# Substitutions in a minibinder against the phosphohistidine phosphatase SixA

The target is SixA from Oceanospirillales: MKLFVMRHGQAEAYAASDEQRVLTEEGREEVARVAQSLIGVKLDGILCSPYQRARETAAIVAGVHGGGLTPKVVDGFTPDSAPREAVGQLPEEGVWLLVSHMPLVSRLTGLLVDSHEHAGPGFNTGMITELDMDYPAAGMAWLKKTFRP

The starting binder is: SLSEEDLTPEGKEIAKITMEYILAVIAFLDKLVQMFDKGEIDKELAKEVIKILKKLYEEVKKLYKKATYDKLRRMFKKLLKDIEKLIKEIENS

Folding the sequences together gives this model.
Amino acid sequence: MKLFVMRHGQAEAYAASDEQRVLTEEGREEVARVAQSLIGVKLDGILCSPYQRARETAAIVAGVHGGGLTPKVVDGFTPDSAPREAVGQLPEEGVWLLVSHMPLVSRLTGLLVDSHEHAGPGFNTGMITELDMDYPAAGMAWLKKTFRP
Amino acid sequence: SLSEEDLTPEGKEIAKITMEYILAVIAFLDKLVQMFDKGEIDKELAKEVIKILKKLYEEVKKLYKKATYDKLRRMFKKLLKDIEKLIKEIENS
């Protein structure tokens, strides 16, 4: 199993609610740039949080990638989701992109790679980590590469 | 070494049982890491946990040497590294 863990693009500071905050124009541009790095990767699917900025990010990546993928919204990938519960929602096989938020993207990376949820790297907006693992579980992954806008 | 496509029906059944064992070891190690991070492993308990982990390391190593399915071999190799790392973390605390 291969997992690309992505933080959403730069988002507007204000909205009717946090969940409704949309990407800035700069955020859409940075997401489109980093999504170029996924062209030629055979993605089996895209998972994203229900928050508008993650859904917009996932949609831009799907469009740039050109593989005909429709992102799937999953409730378990919000900013404050428990990383051990988020691991349990990952596909067990295939090549997947997950679009989510700080702190979860960092905690999930740290848990999968090092067994320690607080050992994960910081994520700037639009940043992607590429993880290889034979099974999605604590300590089972290797960090292959990092992509930035 | 063998891919999943190369397994007989009997080999697939053994691989399933072996995977269940690997996942149980992972869950056990994860519980120990959580206890360690919370400061719940004192010096006396640390001695016993290290003994258990060293014994577990030798058991996993025996299974690793017998495994022919590539996926399980890689997972066993990762487990051996994770067990060693945890032993060192507890010893150095």

Every structure and effect described here is predicted, and none comes from measurement.

## D37N+E89D

Is D37N+E89D an improvement or a regression in predicted binding? A large regression. In the starting design, D37 on helix 1 and E89 on helix 3 both hydrogen-bond to the target's H116. The mutant removes one charge and shortens the other side chain, and it has no reliable docked position. Either change could be responsible.

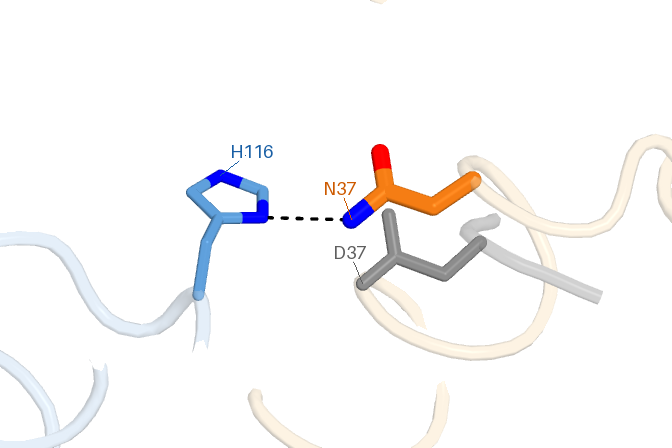
D37N near the target's H116, with the old side chain in gray, the new one in orange and target residues in blue. Dashes in these pictures mark polar contacts in a single prediction; the description keeps to bonds found in a majority of the models.

## R74Y+K85R

What's the likely effect of R74Y+K85R? A large loss in predicted binding. On helix 3, R74 forms a salt bridge with the target's D134, while K85 pairs with the target's D114 and hydrogen-bonds to its backbone. Tyrosine gives up the charge, and arginine keeps it in a bulkier shape. With both present, the binder's placement becomes uncertain.

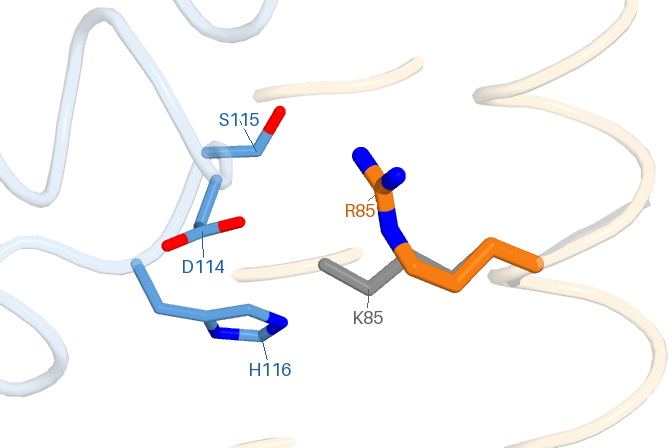
K85R, overlaid on the earlier pose, beside the target's D114, S115 and H116.

## Q34R

What happens when the binder carries Q34R? Binding is expected to deteriorate sharply. Q34, on helix 1, rests against the target's R84. An arginine here would bring two positive charges together, which may be why no convincing complex emerges.

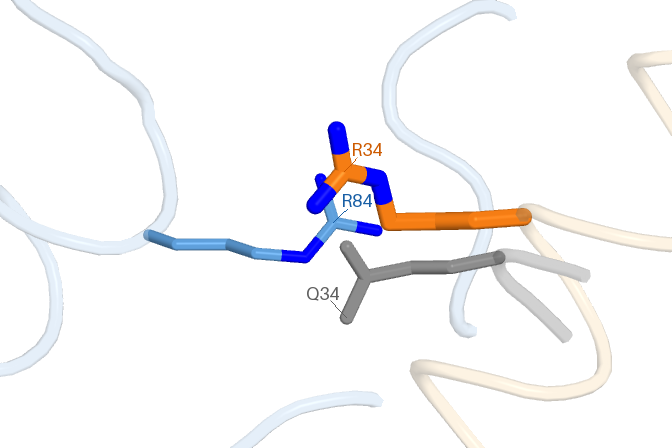
Q34R beside the target's R84.

## V33S

Does V33S improve on the starting design? No, it is predicted to be much worse. V33, on helix 1, sits against the target's S115 and H116, whereas serine only grazes S115. The binder's D30 also loses touch with the target's A138, and the salt bridge from K85 to the target's D114 disappears. Valine's nonpolar bulk seems to help seat the surrounding interface.

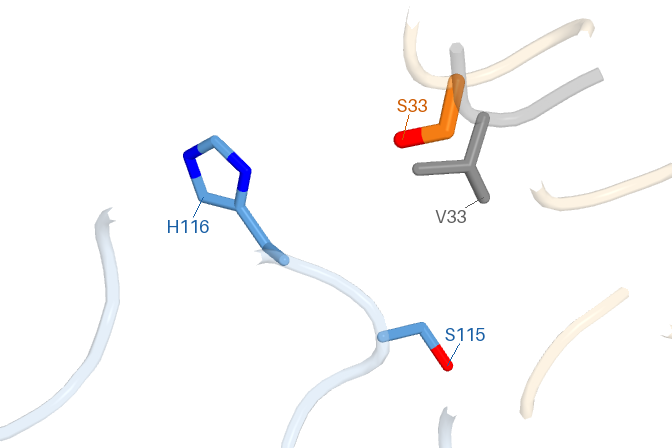
V33S with the target's S115 and H116.

## E48I+K55E

What should we expect from E48I+K55E? A gain in predicted binding. Both positions lie on helix 2, and neither makes steady contact with the target before or after the change. New contacts appear on helix 3 instead: K81 meets the target's W142, D82 meets G139, and E89 settles against H116. The effect is presumably indirect, and the contacts don't reveal which substitution causes it. This mutant becomes the current lead.

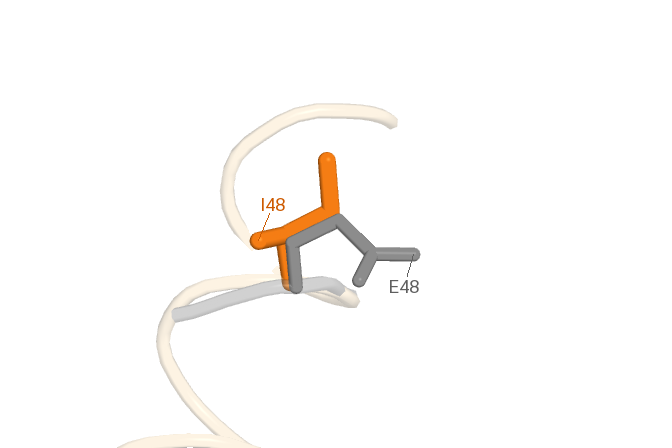
E48I, with no target residue close enough to be drawn.

## D82E

How does binding respond to D82E? It is predicted to weaken a great deal. In the current lead, D82 on helix 3 lies against the target's G139. Glutamate keeps the charge and adds one methylene group, yet the mutant has no dependable pose. A longer side chain may not fit so near the target's backbone.

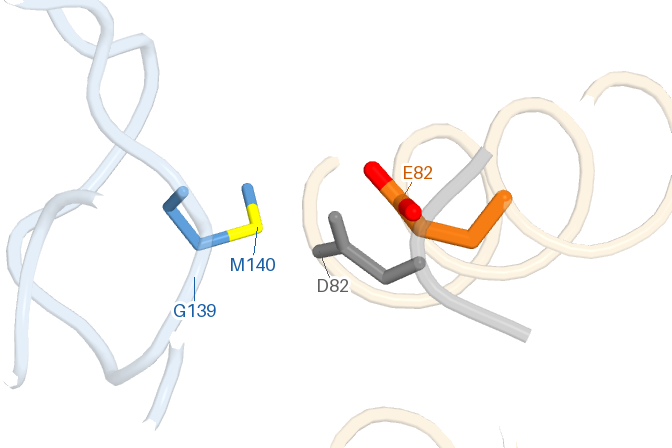
D82E near the target's G139 and M140.

## M75E

Is M75E a step forward or back from the current lead? A long step back in predicted binding. M75, on helix 3, nestles against the target's D134 and Y135. Glutamate would put a negative charge beside that aspartate and remove a flexible, nonpolar surface from the tyrosine. Either could explain why the docking becomes unreliable.

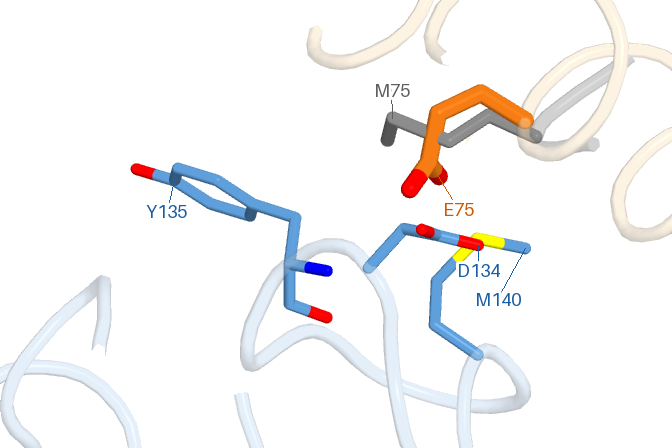
M75E, overlaid on the earlier pose, with the target's D134, Y135 and M140.

## Q34N+R74Y+K78I

What's the likely effect of Q34N+R74Y+K78I? A heavy loss in computed binding. K78, on helix 3, lies along the target's M140 and W142 and hydrogen-bonds to the backbone of G139, a bond isoleucine's side chain cannot make. Meanwhile, N34 has less reach toward the target's R84, and Y74 cannot form a salt bridge with D134. No clear binding mode remains, and the blame can't be divided.

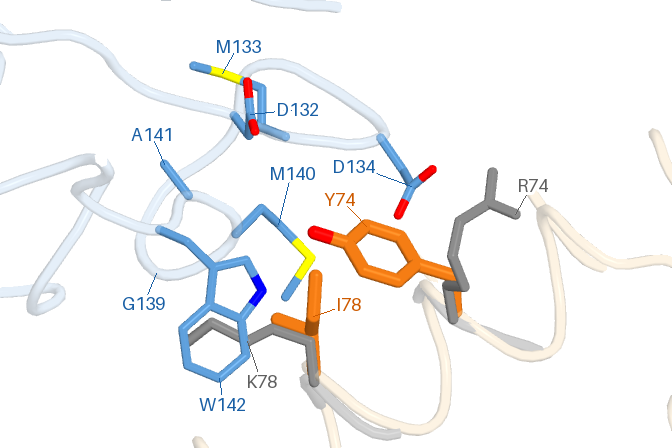
K78I and R74Y, overlaid on the earlier pose, with target residues including D134, G139, M140 and W142.

## K71N+M75N+K78Y

What happens with K71N+M75N+K78Y? Predicted binding falls off steeply, and the binder adopts a different pose. Position 71, on helix 3, leaves the target's D134 to touch D114 and G139, hydrogen-bonding to S115 and the D114 backbone. N75 moves from the target's D134 and Y135 to W142 and bonds to the backbone of L143. Y78 keeps W142 but loses G139 and M140. The new hydrogen bonds apparently don't make up for the original fit.

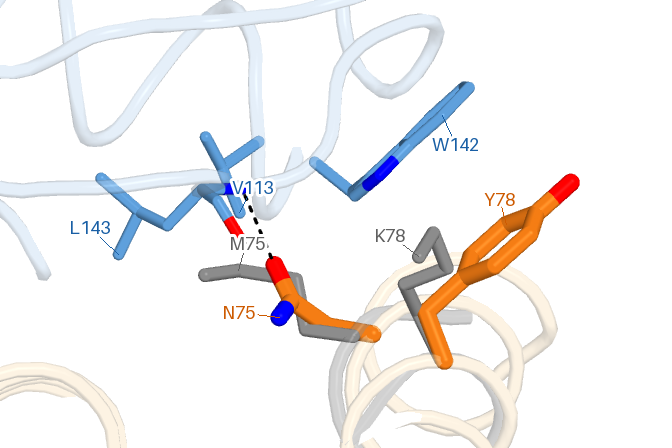
K78Y and M75N near the target's V113, W142 and L143, with the earlier binder overlaid on the mutant's pose.

## K78H

Does K78H help or hurt predicted binding? It hurts badly, leaving the binder without a well-defined position. Here the lysine is changed alone. Its long, flexible chain can run along the target's M140 and W142 and end in a charged amine. Histidine is shorter, stiffer and mostly neutral, so it probably cannot fill the same space.

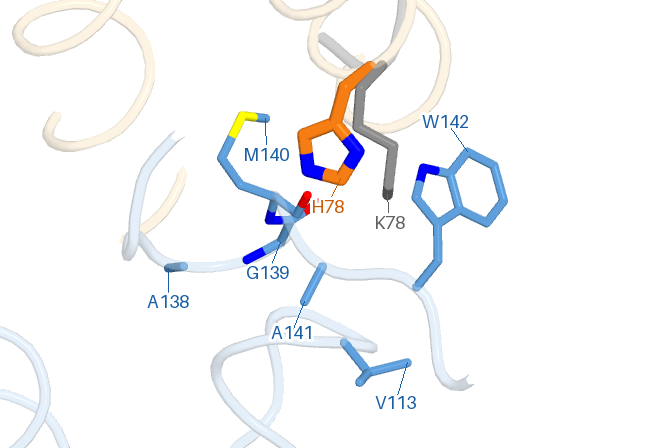
K78H, overlaid on the earlier pose, with target residues including G139, M140 and W142.

## L79A+E89H

What is L79A+E89H likely to do? Reduce predicted binding considerably. L79, on helix 3, only brushes the target's M140, while E89 touches and hydrogen-bonds to H116. Alanine could loosen the binder's own packing, and histidine removes an acidic partner for the target's H116. The modelled complex is too uncertain to say which matters.

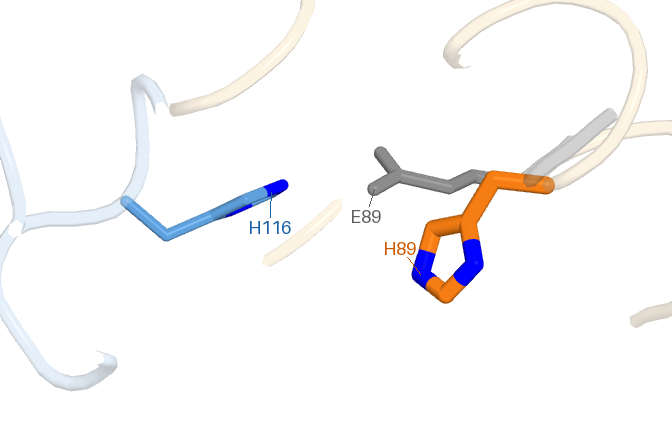
E89H, overlaid on the earlier pose, beside the target's H116.

## K71R+K78Q+E89D

How does binding fare with K71R+K78Q+E89D? It is expected to deteriorate severely. Each substitution is chemically modest: a larger cation beside the target's D134, a neutral amide by M140 and W142, and a shorter acid facing H116. Together they leave no trustworthy pose, suggesting that similar chemistry isn't enough when reach and shape change.

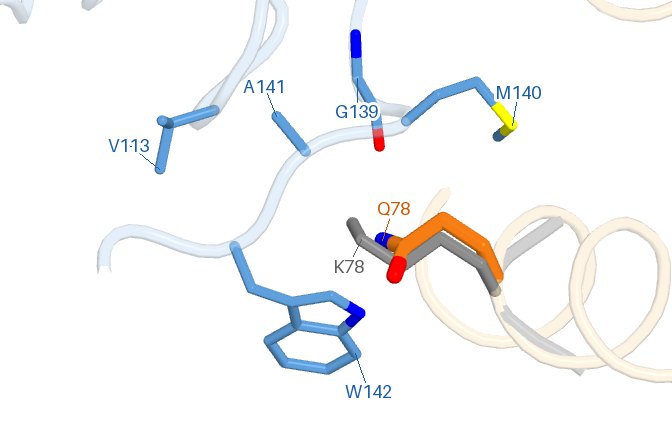
K78Q, overlaid on the earlier pose, with target residues including G139, M140 and W142.

## K71L+M75S+E89T

Is K71L+M75S+E89T better or worse than the current lead? Far worse, by prediction. Leucine removes a positive charge near the target's D134, serine offers much less surface to D134 and Y135, and threonine may fall short of H116. The mutant can't be placed with confidence, and no single substitution can be singled out.

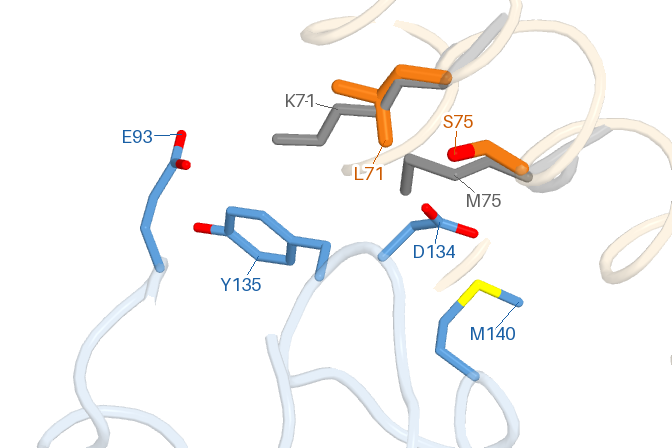
M75S and K71L, overlaid on the earlier pose, with the target's E93, D134, Y135 and M140.

## L23K

What's the likely effect of L23K? A gain in predicted binding. Position 23, on helix 1, lies against the target's Y135 as either leucine or lysine. Lysine's hydrocarbon stretch can cover an aromatic ring while its charged tip reaches water, which may suit this spot. The contacts alone don't explain the gain, since the only other change is that the binder's K81 loses touch with the target's W142. L23K joins E48I+K55E in the current lead.

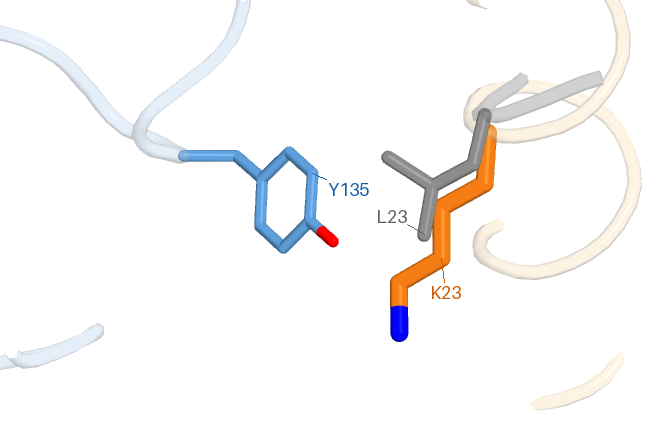
L23K beside the target's Y135.

## D30E

What happens to binding with D30E? It is predicted to drop sharply. D30, on helix 1, forms a salt bridge with the target's R84 and fits against both R84 and A138. Glutamate offers the same charge, but no credible pose results. As at position 82, the extra length looks like the problem.

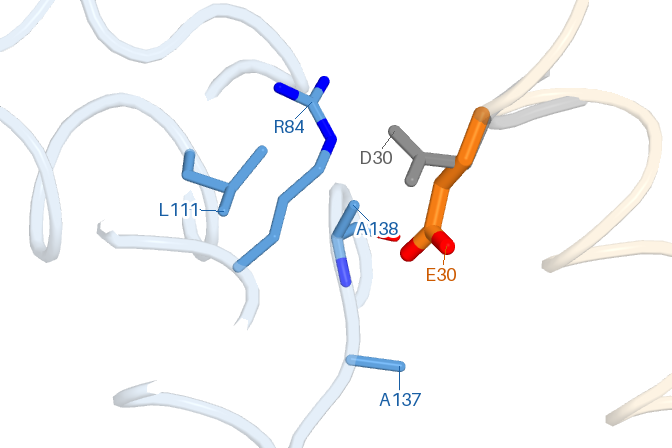
D30E, overlaid on the earlier pose, with the target's R84, L111, A137 and A138.

## M75F+K78R

Is M75F+K78R an improvement or a regression? A major regression in predicted binding. In the current lead, M75 touches the target's D134, Y135 and M140, and K78 lies by G139, M140 and W142. The replacements keep the nonpolar character and the charge, respectively, but both are bulkier. Crowding around the target's M140 could explain the unsettled docking.

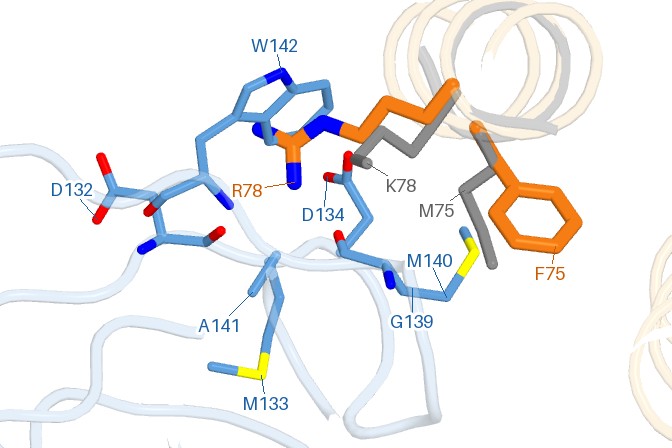
K78R and M75F, overlaid on the earlier pose, with target residues including D134, M140 and W142.

## S3P+L72N+D82N

What should we expect from S3P+L72N+D82N? A gain in modelled binding. Position 3, in the N-terminal loop, and position 72, on helix 3, have no steady target contact before or after. Position 82 goes from simply touching the target's G139 to hydrogen-bonding with its backbone. Asparagine keeps aspartate's length and adds a hydrogen-bond donor, which plausibly suits this site.

Elsewhere, the binder's K78 gives up its bond to the target's G139, and K71 gains one to the backbone of D134. No mutant isolates D82N, so the credit belongs to the set, and all three are carried forward.

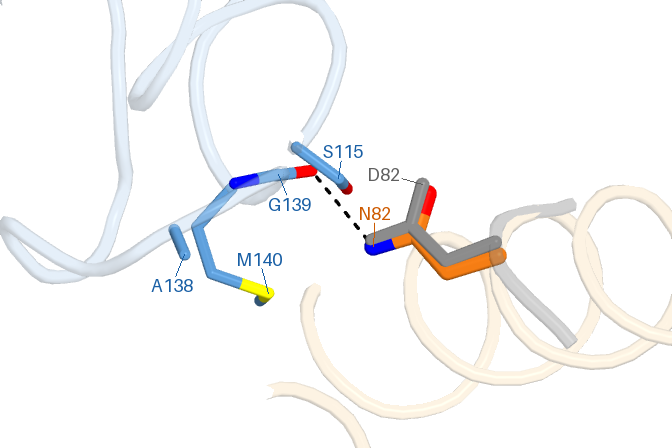
D82N with the target's S115, A138, G139 and M140.

## What SixA wants from a binder

The best design carries S3P+L23K+E48I+K55E+L72N+D82N. It is predicted to bind far better than the start, with a confidently modelled interface.

Its sequence is: SLPEEDLTPEGKEIAKITMEYIKAVIAFLDKLVQMFDKGEIDKELAKIVIKILKELYEEVKKLYKKATYDKNRRMFKKLLKNIEKLIKEIENS

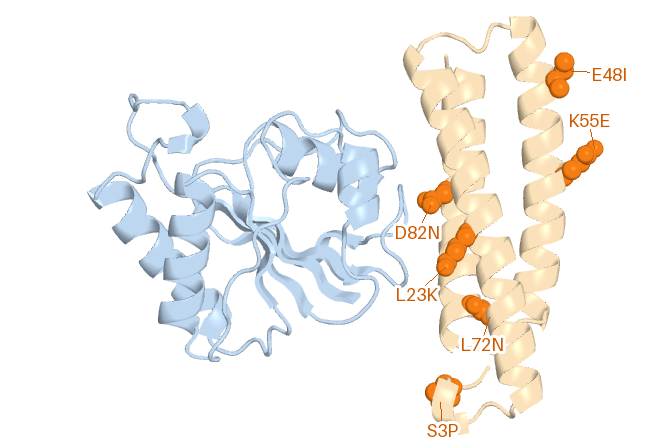
The final complex, with the target in pale blue, the binder in pale orange and side chains that differ from the start as orange spheres.

On binder helix 1, the predictions favor a short acid at 30 for the target's R84, with glutamine beside it at 34. They favor valine's nonpolar bulk at 33 against the target's S115 and H116, and lysine over leucine at 23 against Y135. The binder's I26, never varied, covers the target's A137 and M140.

On helix 3, they favor flexible, unbranched side chains: methionine at 75 against the target's D134, Y135 and M140, and lysine at 78 along M140 and W142. The binder's K81 also touches W142 in the final model. Position 82 appears to need a short side chain, with asparagine able to bond to the target's G139 backbone.

Charged residues complete the modelled interface. The binder's K71, R74 and K85 form salt bridges with the target's E93, D134 and D114, respectively, while D37 and E89 hydrogen-bond to H116. These positions were only changed in combinations, so their individual importance is less certain.

The predictions argue against placing like charges beside the target's R84 or D134, lengthening the side chains at 30 or 82, swapping valine for serine at 33, or replacing M75 or K78. They favor preserving that close fit and exploring around it, including at positions that never touch the target.